# Reading the interface of a minibinder for the DVL-1 DIX domain

The binder covers a surface of strands and loops on the DIX domain of human dishevelled homolog DVL-1. This surface offers an open strand edge, a loop bearing a phenylalanine, and a nonpolar patch bordered by charged residues.

Target sequence: MAETKIIYHMDEEETPYLVKLPVAPERVTLADFKNVLSNRPVHAYKFFFKSMDQDFGVVKEEIFDDNAKLPCFNGRVVSWLVLAE

Starting binder, 89 residues: QNSNRRKRWRIYRIPRKHPRPLSPEEYQRHKRNLEARGLSPEDIEEVIQNVYEEKNEIPFLPPPDLESQAEKQAFLRAAEARAAEIDAQ

Predicted starting complex, target first:
């Protein structure tokens, strides 16, 4: 079964969204995520992800590189899309 | 190309020791929104569990350029103490 669920938060909305991608969690990239958001102006956003930091534990960290694999935290990919200014 | 990982908009998140449930009104508001989007009941509960977890994590923004281990540990220690105060409130 090769599927990744991504839960993502938008600044102006209280309830996050869920999308499902036909990619295994260990292979899913930022480009894959952007592709399922093709009807949003993805260039307008910074993408933050929930991950585990060696020093601090749970963090939100920004990922820029479209080829970067997305962190999976506790079996979930959790993201925040924040308008870049 | 240079650099880039140095500047982290990393927000450190400390889970509450005593988590608070979503109010019935919060729960129903999220559930209605998710039903309107056509999610299955199982996916709805997964998203709502995420909302619950995020509500129960206390955010701290570190100073920029926090790089030495001593500075990181001092920030973490202060944040953990502050998070415990907030959770006890």
């Amino acid at each position: 079964m090769a599927e990744t669920k991504i839960i993502y938060h938008m600044d102006e909305e209280e309830t996050p969204y869920l999308v499902k991608l036909p990619v295994a969690p260990e292979r899913v990239t930022l480009a894959d995520f952007k592709n399922v958001l093709s009807n949003r102006p993805v260039h307008a956003y910074k993408f933050f992800f929930k991950s585990m930091d060696q020093d601090f534990g749970v963090v939100k960290e920004e990922i820029f590189d479209d080829n970067a694999k997305l962190p999976c935290f506790n079996g979930r990919v959790v993201s925040w899309l924040v308008l870049a200014e | 190309q240079n650099s880039n990982r140095r500047k982290r908009w990393r927000i450190y998140r400390i889970p509450r020791k005593h988590p608070r449930p979503l109010s019935p009104e919060e729960y129903q508001r999220h559930k209605r929104n998710l039903e309107a989007r056509g999610l299955s009941p199982e996916d709805i509960e997964e998203v709502i569990q995420n909302v619950y977890e995020e509500k129960n994590e206390i955010p701290f923004l570190p100073p920029p350029d926090l790089e030495s281990q001593a500075e990181k540990q001092a920030f973490l220690r202060a944040a953990e103490a502050r998070a415990a105060e907030i959770d006890a409130q």

All structures and binding effects here are computed predictions, and none comes from an experiment. Each mutant is built on and compared with the template, meaning the best design so far. Edited positions always belong to the binder.

## R to W at position 13, N to Y at position 50, K to W at position 72

Binder R13 pairs its backbone with target V58, N50 hydrogen-bonds to target H9, and K72 forms a salt bridge with target D55. Does the binder attach better with three aromatics in their place?

No, it is predicted to attach about as before, and the template stays. Y50 spreads over target I7, H9, P16, R76 and V78, and W72 lies against target D55 and F56. However, binder positions 11 and 13 lose their backbone pairing, which may cancel the added packing.

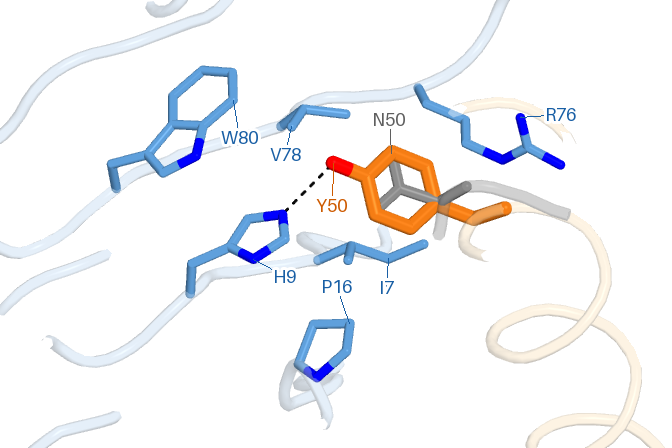
N to Y at position 50, with the old side chain gray, the new one orange, and target I7, H9, P16, R76, V78 and W80 blue. Here and below, any dashes link polar atoms that lie close in one sampled model; the text goes by what most predictions agree on, which may be fewer bonds.

## W to R at position 9, R to Q at position 37, K to V at position 72

Binder W9 rests on target F48, while R37 and K72 form salt bridges with target E13 and D55, respectively. Where does this mutant stand relative to the template?

It is level in predicted binding and is not kept. R9 gains a backbone bond to target E62, and Q37 bonds to the backbone of target P16 and L18. Both salt bridges disappear, so gains and losses may balance.

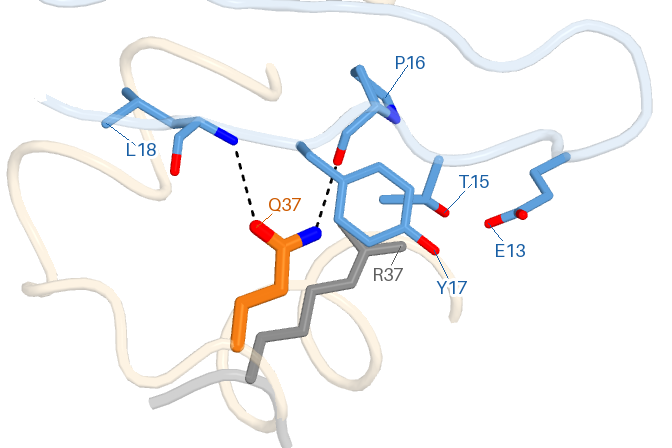
R to Q at position 37, beside target E13, T15, P16, Y17 and L18.

## K to M at position 72

In the third helix, binder K72 touches target F56 as well as D55. Does the binder bind better with methionine here?

No, the prediction is about the same, so lysine stays. M72 lies against both residues without a salt bridge, suggesting that this charge pair is dispensable.

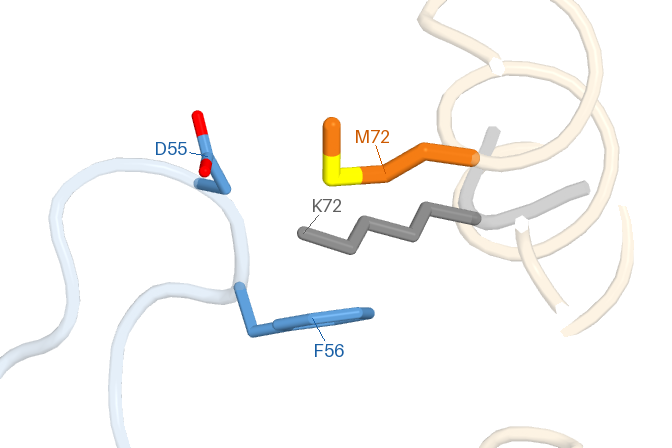
K to M at position 72, with target D55 and F56.

## E to Q at position 57

Binder E57, in the second strand, pairs with target K50. Does removing its charge improve binding?

No, computed binding stays about the same, and the template is unchanged. Q57 has no lasting target contact, so the original salt bridge probably adds little, as is common where water competes for charges.

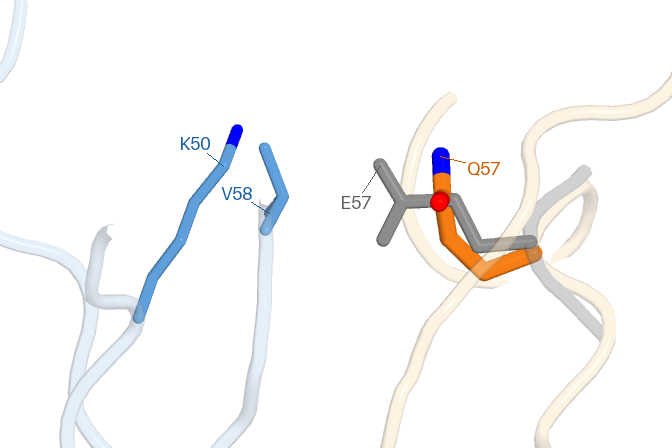
E to Q at position 57, near target K50 and V58.

## Q to Y at position 69

Binder Q69, in the third helix, only grazes target D55. Compared with the template, does the tyrosine version have improved binding?

No, predicted binding is on a par, and the edit is dropped. Y69 finds no steady partner, so this position seems peripheral.

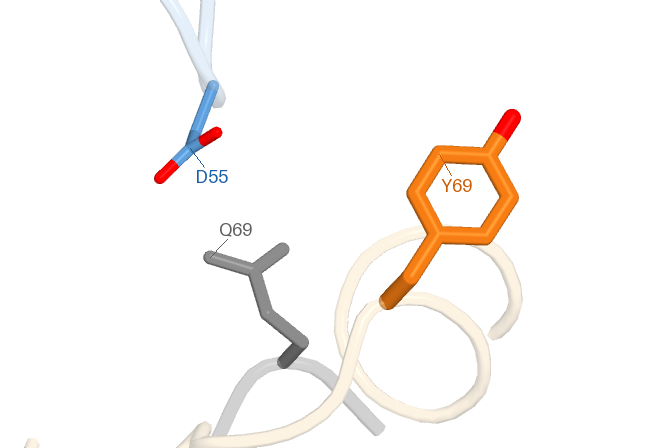
Q to Y at position 69, near target D55.

## R to L at position 13

In the first strand, binder R13 pairs with the backbone of target V58 but holds its positive charge near target K60. Does the binder attach better with leucine?

Yes, it is predicted to attach better, and this mutant becomes the template. L13 keeps the backbone bond and nestles against target V58, V59 and K60. The likely benefit is nonpolar packing without charge repulsion. Tryptophan also removes the charge, but the earlier mutant containing it loses strand pairing.

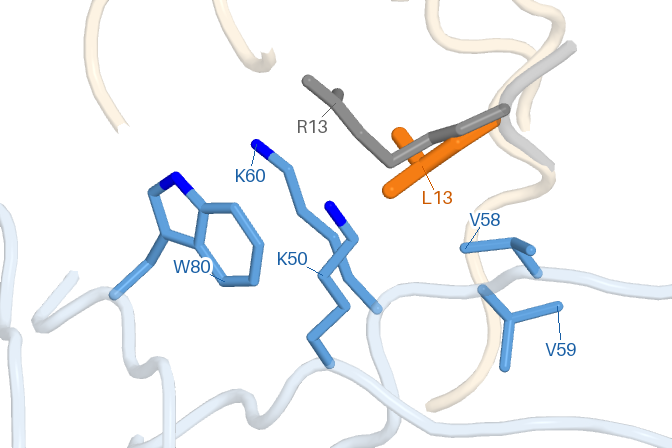
R to L at position 13, among target K50, V58, V59, K60 and W80.

## N to R at position 33, E to V at position 54, L to K at position 76

Binder N33 hydrogen-bonds to target T15, E54 bonds to target H9 and W80, and L76 touches target F56. With one edit in each helix, where does the mutant stand?

It is ahead in predicted binding, and all three edits enter the template. R33 keeps a bond to target T15 and adds a salt bridge to target E14. V54 rests against target H9, and K76 still meets target F56. A positive charge plausibly suits the acidic loop around target E14, but this comparison cannot separate the edits.

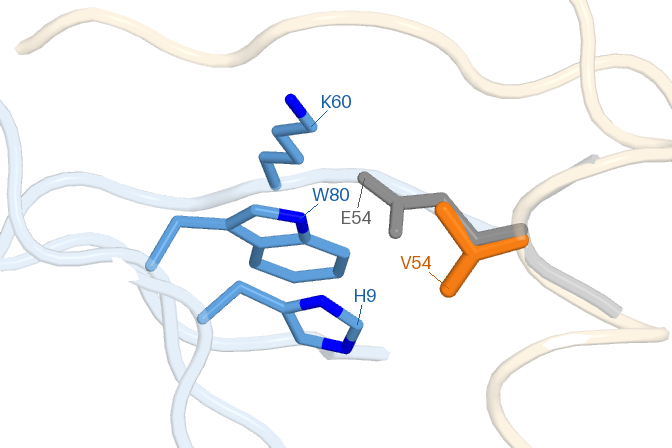
E to V at position 54, with target H9, K60 and W80.

## K to R at position 7, W to T at position 9

In the binder's opening loop, K7 brushes target E62 and F64, while W9 touches target F48 and pairs with the backbone of target E62. Does the binder bind better with these edits?

Yes, slightly better in the prediction, and both are carried forward. T9 retains the F48 contact and backbone pairing and adds a hydrogen bond to target E62, while R7 only skims target F64. The new bond might help, but neither edit is tested alone.

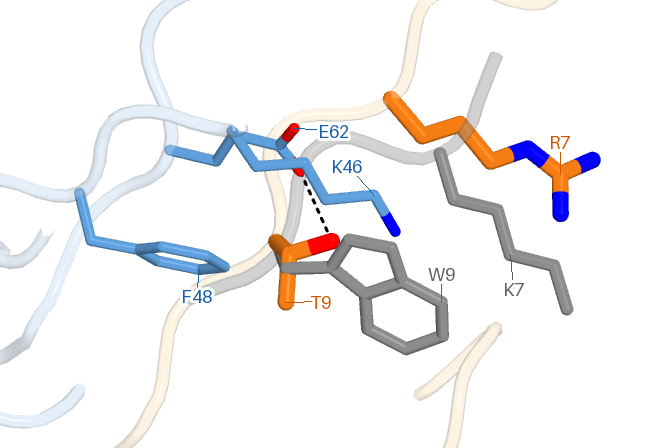
W to T at position 9 and K to R at position 7, near target K46, F48 and E62.

## P to I at position 62

Binder P62 sits in a loop against target F56. Does isoleucine improve binding?

Yes, computed binding goes up slightly, and I62 joins the template. It touches the same ring, so the contacts alone do not explain the gain. A larger nonpolar side chain, or a backbone freed from proline's constraint, may fit more comfortably.

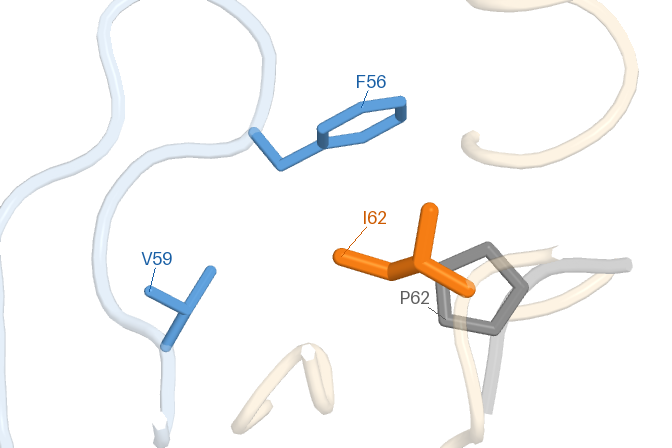
P to I at position 62, beside target F56 and V59.

## R to Y at position 29

Binder R29, in the first helix, forms a salt bridge with target E14. Does the tyrosine version improve on the template?

No, modelled binding is on a par, and arginine stays. Y29 leans on target E14 and hydrogen-bonds to it, while binder R33 loses its polar links to target E14 and T15. These changes may offset each other.

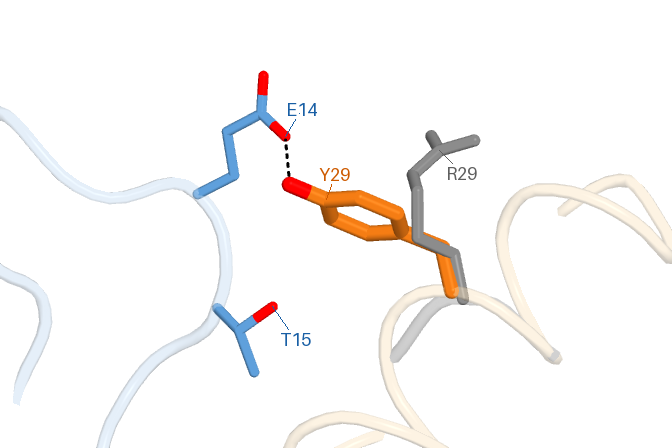
R to Y at position 29, with target E14 and T15.

## K to R at position 76

Binder K76 bonds to the backbone of target D55 and lies against target F56. Does the binder attach better with arginine?

No, it is expected to attach about as before, so lysine remains. Arginine makes the same contacts, suggesting that either long, positive side chain serves.

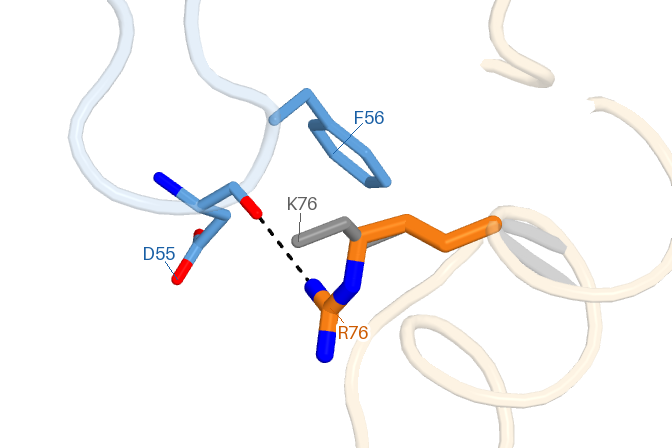
K to R at position 76, beside target D55 and F56.

## V to E at position 54

Binder V54, in the second helix, touches target H9. Where does restoring the original glutamate leave the design?

It is predicted to be level with the template, which keeps valine. E54 recovers its hydrogen bonds to target H9 and W80. Because the reversal makes little difference, the earlier three-edit gain probably owes more to position 33, position 76 or both.

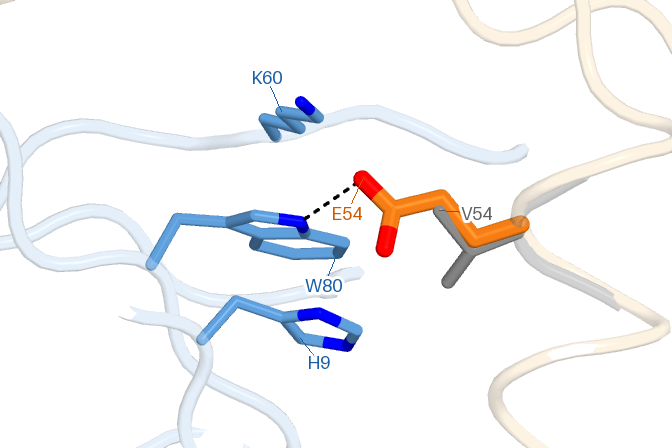
V to E at position 54, with target H9, K60 and W80.

## R to L at position 6, I to F at position 62

Binder R6 pairs with target E62 and touches target F64, while binder I62 meets target F56. Does the binder bind better with these two loop edits?

No, the computed result is about the same, and neither is kept. L6 has no stable contact, whereas binder F62 reaches target V59 as well as F56. Extra packing may compensate for the lost salt bridge, or both may matter little.

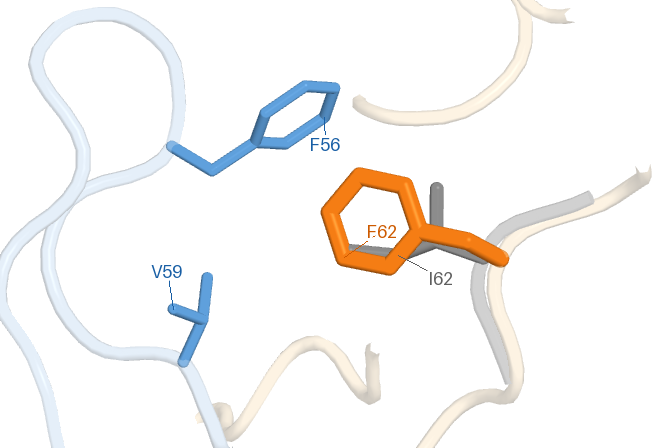
I to F at position 62, near target F56 and V59.

## D to W at position 43, K to W at position 72

Binder D43, in the second helix, forms salt bridges with target K5 and K20, and K72 pairs with target D55. Do two tryptophans improve binding?

No, predicted binding stays about the same, and the template holds. W43 lies against target K5 and L18, and W72 against target D55 and F56. The broad rings may roughly repay the lost charge pairs.

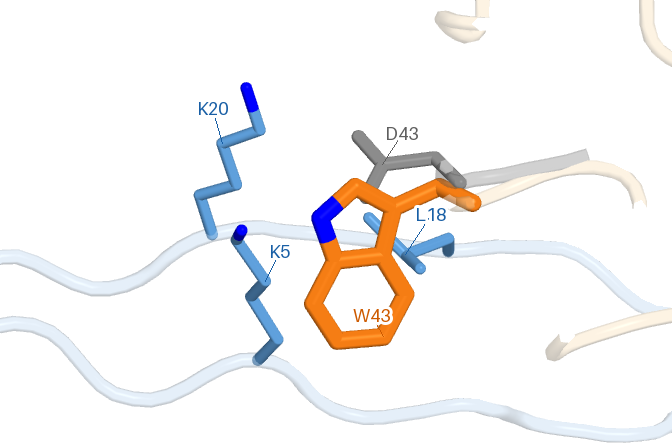
D to W at position 43, with target K5, L18 and K20.

## T to M at position 9, I to Q at position 11, K to Y at position 76

Binder T9 and I11 pair with the backbones of target E62 and K60, respectively, while K76 contacts target D55 and F56. Compared with the template, does this version have improved binding?

No, it is on a par in the prediction and is set aside. M9 and Q11 preserve the backbone pairing, which may explain the tolerance. Binder Y76 loses steady contact with the target, at no evident net cost.

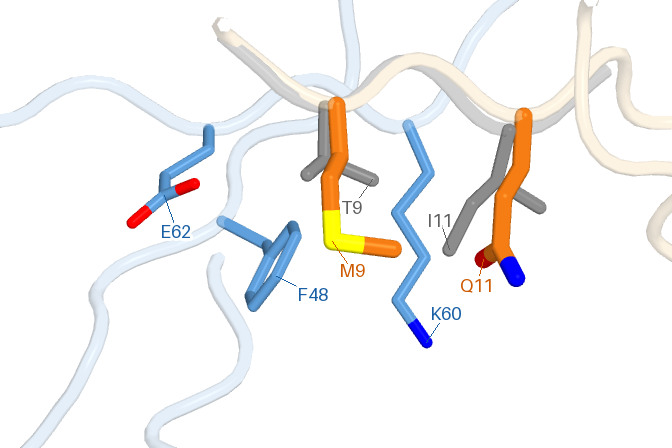
T to M at position 9 and I to Q at position 11, beside target F48, K60 and E62.

## T to R at position 9

Binder T9 touches target F48 and bonds to target E62 through both backbone and side chain. Does the binder attach better with arginine?

No, it is modelled as attaching about as before, so threonine stays. R9 touches both residues and retains the backbone pairing. Threonine's side-chain bond therefore seems unnecessary, leaving the earlier slight gain without a clear explanation.

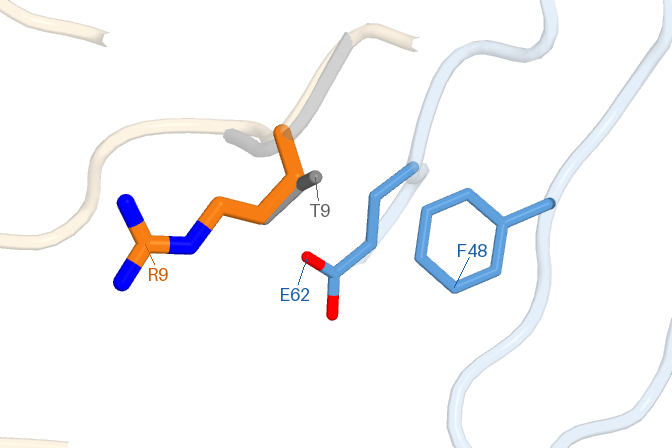
T to R at position 9, with target F48 and E62.

## R to N at position 7, I to L at position 62

Binder R7 has no steady target partner, and binder I62 rests on target F56. Where does this mutant stand relative to the template?

It is level in computed binding and is not adopted. N7 also lacks a partner, and L62 maintains the ring contact. Position 62 seems to accept several bulky nonpolar residues, although leucine and phenylalanine are each tested alongside another edit.

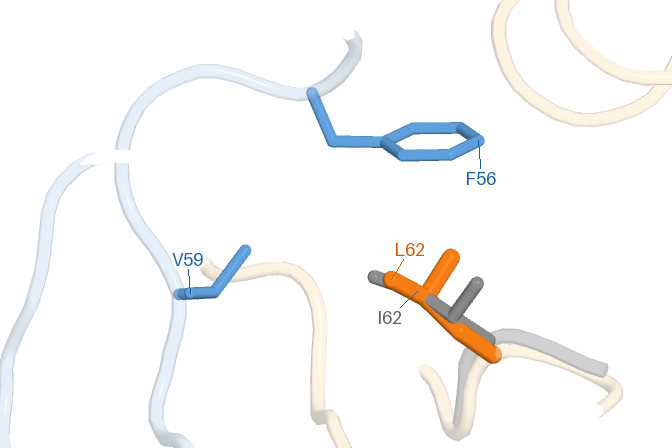
I to L at position 62, near target F56 and V59.

## What this target wants from a binder

The best design overall is: QNSNRRRRTRIYLIPRKHPRPLSPEEYQRHKRRLEARGLSPEDIEEVIQNVYEVKNEIPFLIPPDLESQAEKQAFKRAAEARAAEIDAQ

It carries R7, T9, L13, R33, V54, I62 and K76. It is predicted to bind far better than the start, with a confidently modelled interface.

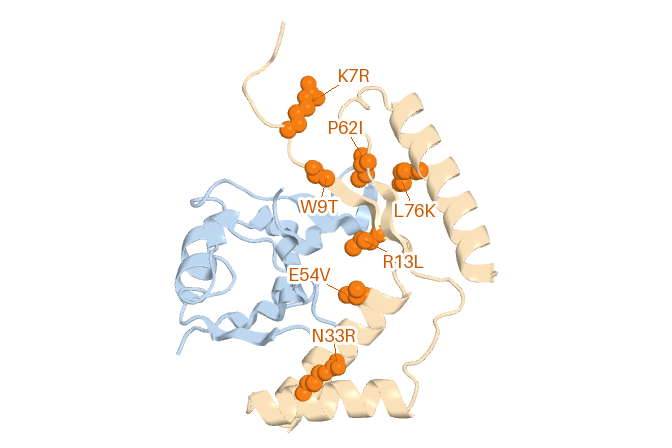
The whole final complex, with the target pale blue, the binder pale orange, and side chains that differ from the start as orange spheres.

The predictions favor backbone pairing from binder positions 9, 11 and 13 to target E62, K60 and V58. Positions 9 and 11 tolerate different side chains. At position 13, leucine in place of arginine gives the clearest predicted gain from a single edit.

Around target F56, the favored design places binder Y12, L66 and F75, with a bulky nonpolar residue slightly preferred to proline at 62. Lysine or arginine suits binder position 76, and arginine at 33 complements target E14, though their separate contributions are unresolved. Binder V47 and V51 cover the nonpolar patch at target I7, P16 and L18, but no mutant tests them.

The predictions argue against a positive side chain at position 13, beside target K60, and suggest avoiding edits that disturb strand pairing. They also give no reason to add bulk for its own sake: mutants with aromatics at binder positions 29, 43, 50, 69, 72 or 76 only match their templates in predicted binding.